# Tuning a minibinder against a plasmid stabilization protein

The target is a plasmid stabilization system protein from Verrucomicrobiota, or possibly one domain of it. Its binding site combines an exposed strand edge with helices bearing hydrophobic and charged side chains.

Target sequence: MGGYEVFMHLTVLESVPKSGAQRQRIMNFIRSLREKPDTPGDFLDKDTSLRVRQVKIVGDYAITYWVDAPVKAVMVVDVRLADN

The starting 76-residue minibinder: SNDLNTIYIPIGDDKDIEKALDIIVDKFVKNGLKVDEELFKRIVRIIRNGFDYPGDDAELLKKLKKKLEKRKKKKQ

A model of the two together, with the target as the first chain:
Amino acid sequence: MGGYEVFMHLTVLESVPKSGAQRQRIMNFIRSLREKPDTPGDFLDKDTSLRVRQVKIVGDYAITYWVDAPVKAVMVVDVRLADN
Amino acid sequence: SNDLNTIYIPIGDDKDIEKALDIIVDKFVKNGLKVDEELFKRIVRIIRNGFDYPGDDAELLKKLKKKLEKRKKKKQ
């Protein structure tokens, strides 16, 4: 039995910084979810479907994800600047 | 333009690139998504950046086009 897979929307992946230390930190965190899918974020969020999503702050960025346990997947659905 | 925000790909190292390309092609065929050169170039840039791929954009673009043609033939 394998571990979890991590999936990203193409447009979300396009939003990750193209180079530099923040890119590495963001992508390293995202890849770590393959081994530790239950990693808690810094806070929770709900979308309009009432799905509870984890939000993790990495550098200046907020990464939003949720765990699809039946298919052993982590779905990364947003990467955006954390300040607003 | 096309709806890339409905396509999820696995994130990993360079050996997951083939799986990601297969998923993208399958989604295009299943949903009848219109394919144009600029969309393919955008997808190639996203994949190259996402997977730390050491090759160039032209290699990935050729690979993506070949996979799409192969998938279309299987579905006829």
């Amino acid at each position: 039995m394998g571990g979890y897979e991590v999936f990203m929307h193409l447009t979300v992946l396009e939003s990750v910084p193209k180079s530099g230390a923040q890119r590495q930190r963001i992508m390293n965190f995202i890849r770590s979810l393959r081994e530790k899918p239950d990693t808690p974020g810094d806070f929770l969020d709900k979308d309009t479907s009432l799905r509870v999503r984890q939000v993790k702050i990495v550098g200046d960025y907020a990464i939003t994800y949720w765990v699809d346990a039946p298919v052993k997947a982590v779905m990364v659905v947003d990467v955006r600047l954390a300040d607003n | 333009s096309n709806d890339l925000n409905t396509i999820y790909i696995p994130i990993g190292d360079d050996k997951d690139i083939e799986k990601a390309l297969d998923i993208i092609v399958d989604k295009f065929v299943k949903n009848g998504l219109k394919v144009d050169e600029e969309l393919f170039k955008r997808i190639v840039r996203i994949i190259r950046n996402g997977f730390d791929y050491p090759g160039d954009d032209a290699e990935l673009l050729k690979k993506l086009k070949k996979k799409l043609e192969k998938r279309k033939k299987k579905k006829q």

All structures and outcomes here are computed, with nothing measured at the bench. Each mutant is built on, and compared with, the best design so far: the incumbent.

Initially, binder residues 7, 9 and 11 form backbone hydrogen bonds with target Leu10, Met8 and Val6, respectively. The binder's second helix reaches target Leu13, Glu14, Lys18 and Arg23.

## 1. Ile11Leu

Binder Ile11 rests against target Met8 and Leu13. Ile11Leu is predicted to be detrimental to binding.

Leucine keeps the backbone pairing but leaves target Leu13 for Val6, Ile30, Arg31 and Arg34, and the salt bridge to target Glu5 disappears. Moving the side chain's branch point may unsettle the fit.

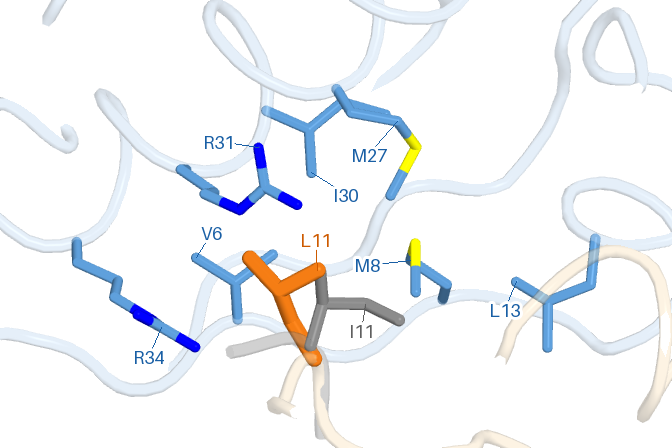
Ile11Leu near target Met8, Leu13 and Ile30, with the old side chain gray, the new one orange and target residues blue. In every panel, a dashed line is a polar contact in that particular model; some don't hold up in repeat predictions, and the text doesn't count them.

## 2. Gly12Lys, Arg42Lys, Ile46Val, Asn49Gly

Binder Gly12 grazes target Arg31 and Arg34, while binder Arg42, Ile46 and Asn49 together cover target Leu10, Leu13, Glu14, Lys18 and Arg23. The mutant's predicted affinity is far lower than the incumbent's.

No reliable bound structure emerges. Altering three helix contacts at once may remove too much support.

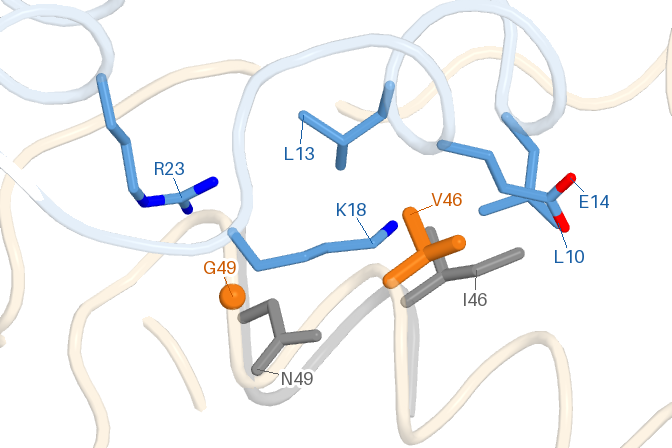
Ile46Val and Asn49Gly with target Leu10, Leu13, Glu14, Lys18 and Arg23.

## 3. Arg42Lys, Gly50Asn

Binder Arg42 packs against target Glu14 and pairs with its charge, while binder Gly50 brushes target Leu13, Arg23 and Met27. As modelled, this mutant underperforms the incumbent.

Lysine keeps the salt bridge without the packing. Asparagine hydrogen-bonds to target Arg23, which loses its salt bridge to binder Asp52. Either change could be responsible.

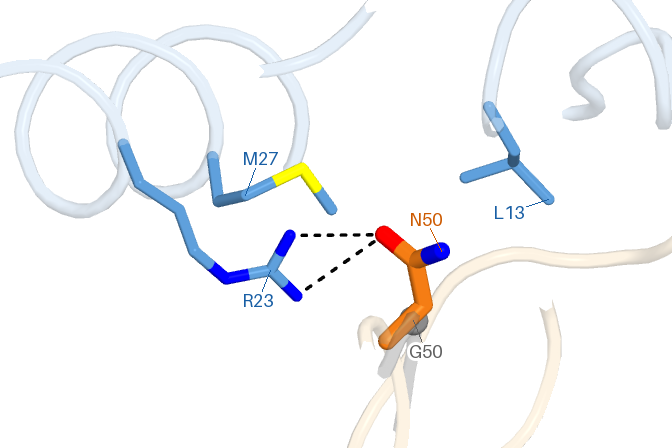
Gly50Asn beside target Leu13, Arg23 and Met27.

## 4. Arg42Trp

Binder Arg42, the partner of target Glu14, now changes alone. The prediction is a looser binder than the incumbent.

Tryptophan touches target Leu10 and hydrogen-bonds to Glu14, but cannot form a salt bridge. Positive charge probably matters more here than bulk.

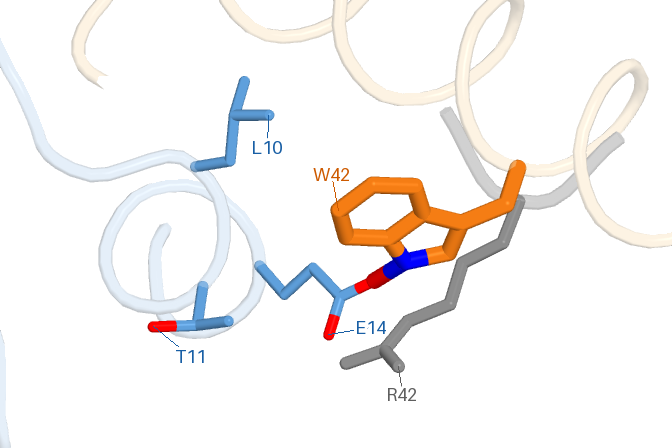
Arg42Trp with target Leu10, Thr11 and Glu14.

## 5. Ile9Val, Asn49Glu

On the binder's strand, Ile9 touches target Leu10; on its second helix, Asn49 lies against target Lys18. Compared with the incumbent, the mutant shows a predicted gain in affinity, and both mutations carry forward.

Valine preserves the strand contacts, glutamate adds a salt bridge to target Lys18, and binder Ile43 and Ile47 reach target Leu10. The charge pair is a plausible cause, though neither mutation is tested alone.

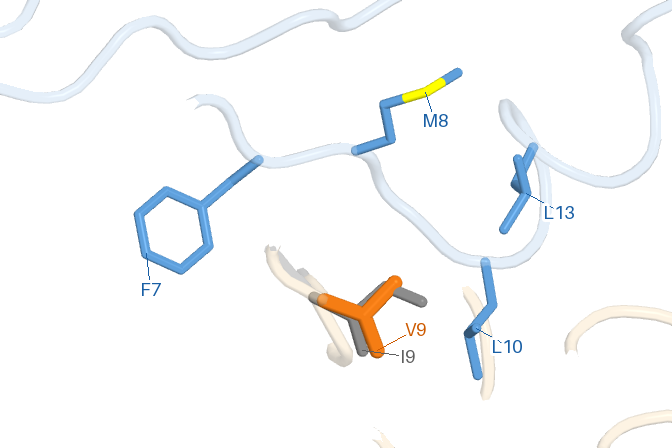
Ile9Val among target Phe7, Met8, Leu10 and Leu13.

## 6. Asp3Phe, Tyr8Phe, Asp13Asn, Lys74Glu

Binder Tyr8 covers target Phe7, Met8, His9 and Met75, hydrogen-bonding to the histidine. The other three positions make little or no contact. The modelled grip is about as tight as before, so the incumbent stays.

Phe8 on the binder loses that hydrogen bond and reaches target Val77, suggesting that the tyrosine hydroxyl is dispensable.

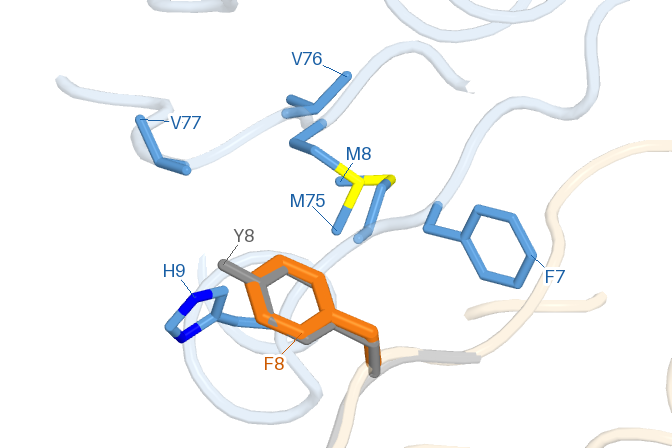
Tyr8Phe against target Phe7, His9, Met75 and Val77.

## 7. Leu4Ile, Val9Gln

Binder Leu4 and Val9 both touch target Leu10. Together, these mutations are predicted to harm binding.

Both positions keep their contacts, but binder Ile11 slips off target Leu13. Polar glutamine may suit this hydrophobic spot poorly, although Leu4Ile could contribute.

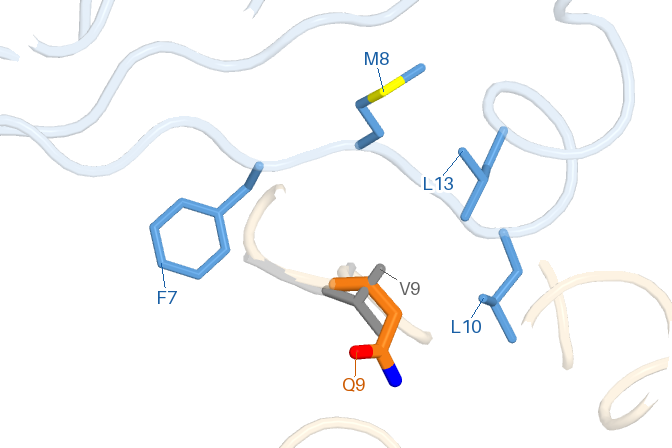
Val9Gln near target Met8, Leu10 and Leu13.

## 8. Asn5Thr

Binder Asn5, in the opening loop, hydrogen-bonds to target His9 and Thr11. Computed affinity seems about the same with threonine, and the incumbent stands.

The backbone bond to target His9 survives, while the lost bond to Thr11 apparently matters little.

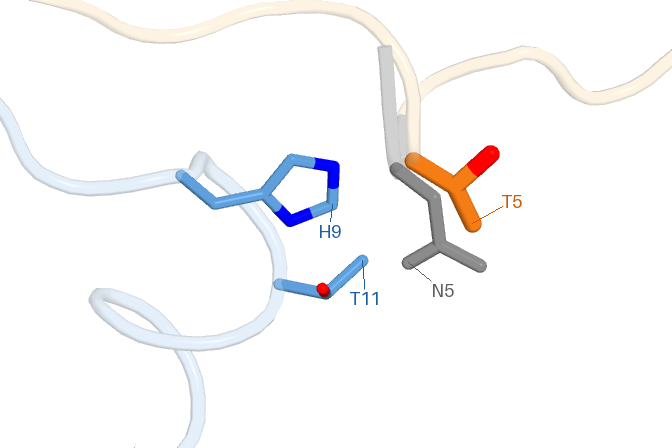
Asn5Thr beside target His9 and Thr11.

## 9. Leu4Ile, Ile11Met, Ile46Val, Phe51Tyr

Binder Leu4 and Ile46 meet target Leu10, while binder Ile11, Ile46 and, marginally, Phe51 meet target Leu13. In the prediction, this combination underperforms the incumbent.

Methionine leaves target Leu13 for Met27, Ile30 and Arg31, though the new tyrosine settles against that leucine. The backbone bond to target His9 also goes. The resemblance to Ile11Leu suggests that position 11 prefers isoleucine, but the other mutations cloud the cause.

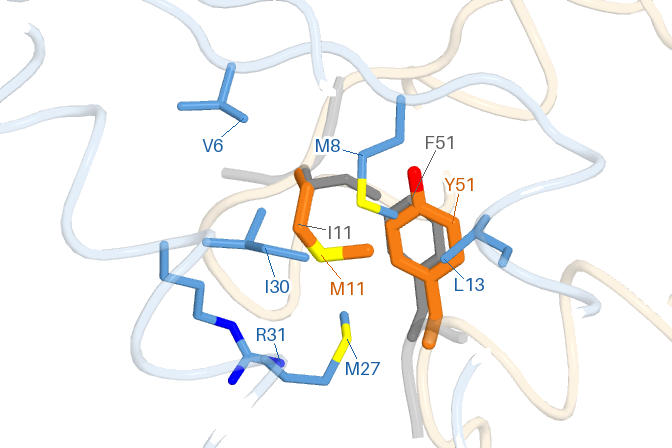
Ile11Met and Phe51Tyr with target Met8, Leu13, Met27 and Ile30.

## 10. Tyr8Met

Binder Tyr8 lies across target Phe7, Met8, His9 and Met75. With methionine there, binding is expected to be tighter than the incumbent's, and the mutation is kept.

Methionine touches the same four residues without the hydrogen bond to target His9. The contacts do not explain the gain, though a flexible side chain may fit this surface better.

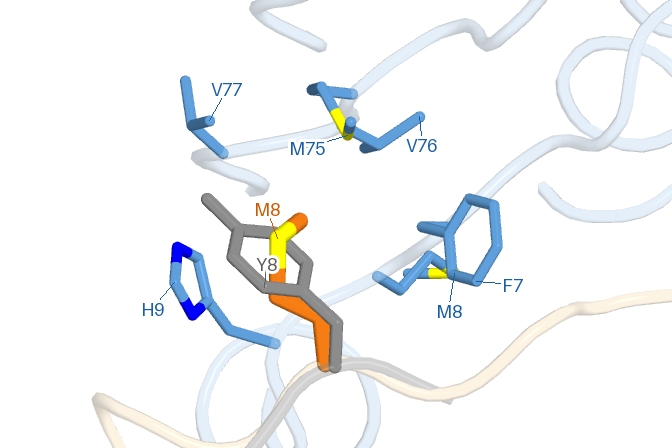
Tyr8Met against target Phe7, His9 and Met75.

## 11. Ile46Val, Glu49Phe, Phe51Arg, Asp52Tyr

Binder Glu49 and Asp52 form salt bridges with target Lys18 and Arg23, while binder Ile46 and, faintly, Phe51 touch target Leu13. Against the incumbent, the mutant shows a large loss of predicted affinity.

Its placement on the target is uncertain. Removing two acids and adding an arginine probably spoils the match to this positively charged patch.

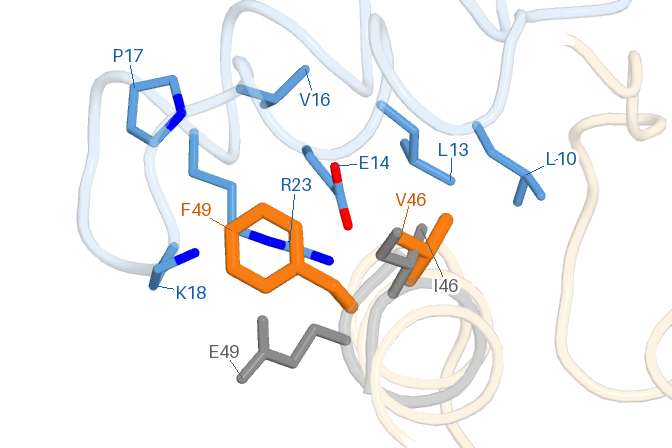
Ile46Val and Glu49Phe near target Leu13, Glu14, Lys18 and Arg23.

## 12. Leu4Val, Met8Ile, Lys19Met, Gly50Glu

Binder Leu4 touches target Leu10, and binder Met8 covers the target's strands. Binder Lys19 pairs with target Glu5, and binder Gly50 makes a backbone hydrogen bond to target Arg23. The computed grip is far looser than before.

Without a dependable structure, the cause is unclear. Lost charge pairing, altered packing and crowding at position 50 are all candidates.

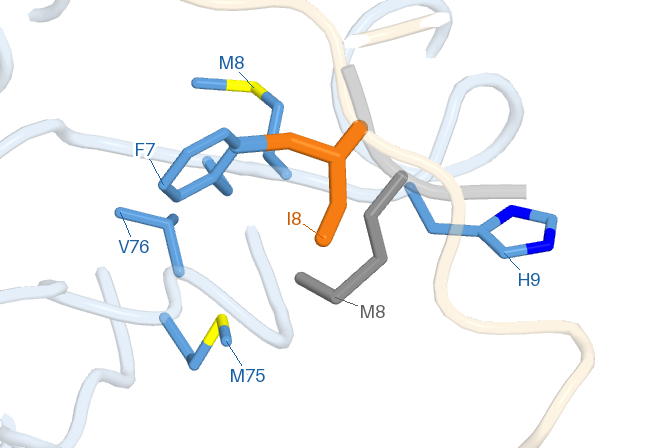
Binder Met8Ile with target Phe7, Met8, His9 and Met75.

## 13. Asn5Arg

Binder Asn5 holds target His9 through a backbone hydrogen bond. Asn5Arg is predicted to be roughly neutral and is not kept.

Arginine makes the same bond, which probably explains the tolerance.

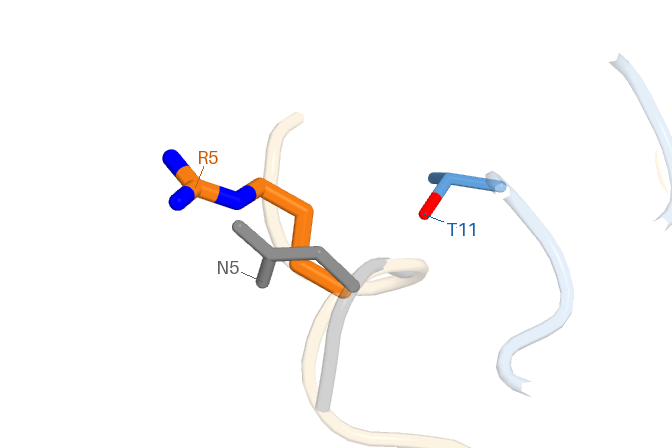
Asn5Arg beside target Thr11.

## 14. Asn5Ala, Val25Ala, Ile43Ala, Phe51Tyr

Binder Asn5 bonds to target His9, binder Phe51 skims target Leu13, and the other two positions lack steady contacts. Predicted affinity comes out higher than the incumbent's, so all four mutations carry forward.

Binder Ala5 keeps the backbone bond and nestles against target Thr11. Binder Ile11 gains contact with target Ile30, as does binder Ile47 with target Leu10. Smaller side chains may let the interface settle, but no single mutation can take the credit.

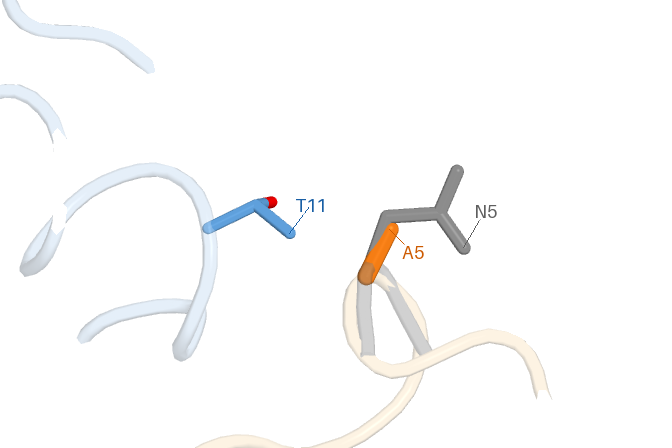
Asn5Ala beside target Thr11.

## 15. Lys19Arg

Lys19, on the binder's first helix, forms a salt bridge with target Glu5. The modelled mutant performs like the incumbent, which stays.

Arginine preserves the bridge, so either positive residue seems adequate.

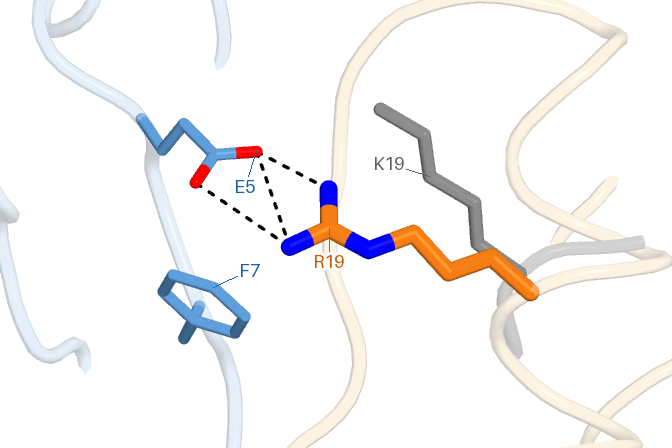
Lys19Arg with target Glu5 and Phe7.

## 16. Leu33Ile, Asp57Glu

Binder Leu33, in a loop, and Asp57, in the third helix, have no lasting target contacts. Predicted binding is on par with the incumbent's, and neither mutation is kept.

The replacements also stay off the interface, which is likely why little changes.

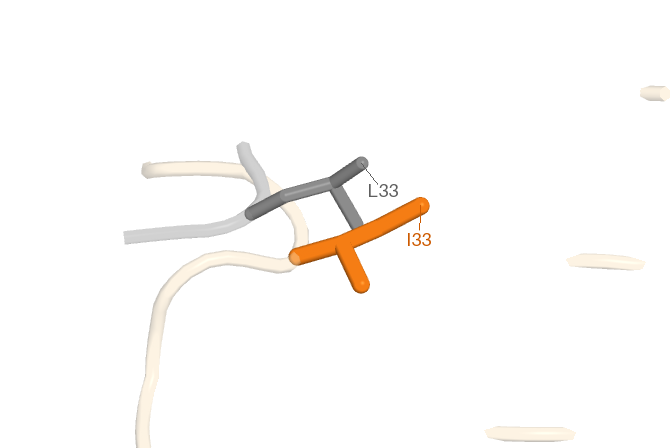
Leu33Ile, with no target residue close enough to draw.

## What this target wants

The best design is mutant 14, carrying Asn5Ala, Tyr8Met, Ile9Val, Val25Ala, Ile43Ala, Asn49Glu and Phe51Tyr. It is predicted to bind far better than the starting design, with a confidently modelled interface.

Final sequence: SNDLATIMVPIGDDKDIEKALDIIADKFVKNGLKVDEELFKRAVRIIREGYDYPGDDAELLKKLKKKLEKRKKKKQ

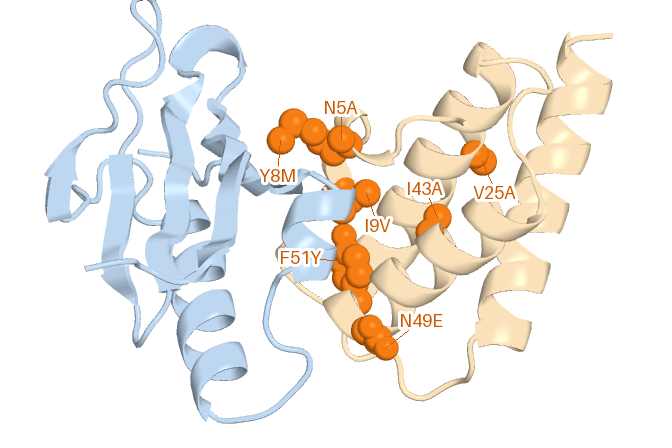
The final complex, with the target pale blue, the binder pale orange and side chains that differ from the start as orange spheres.

The predictions favor a binder that pairs its backbone with target Val6, Met8 and Leu10 and supports that pairing with hydrophobic side chains: methionine at binder position 8, valine or perhaps isoleucine at 9, and isoleucine at 11. Binder Leu4, Ile7, Ile24, Ile46 and Ile47 complete a cluster around target Leu10.

Around that core, they favor complementary charges. Binder position 19 takes lysine or arginine for target Glu5, position 42 takes arginine for target Glu14, and positions 49 and 52 take acids for target Lys18 and Arg23. Binder position 5 bonds through its backbone and tolerates varied side chains.

The predictions argue against leucine at binder position 11 and tryptophan at 42. Less directly, from combined mutations, they also discourage glutamine at 9, methionine at 11, valine at 46, replacing Gly50 and stripping away the acidic pair.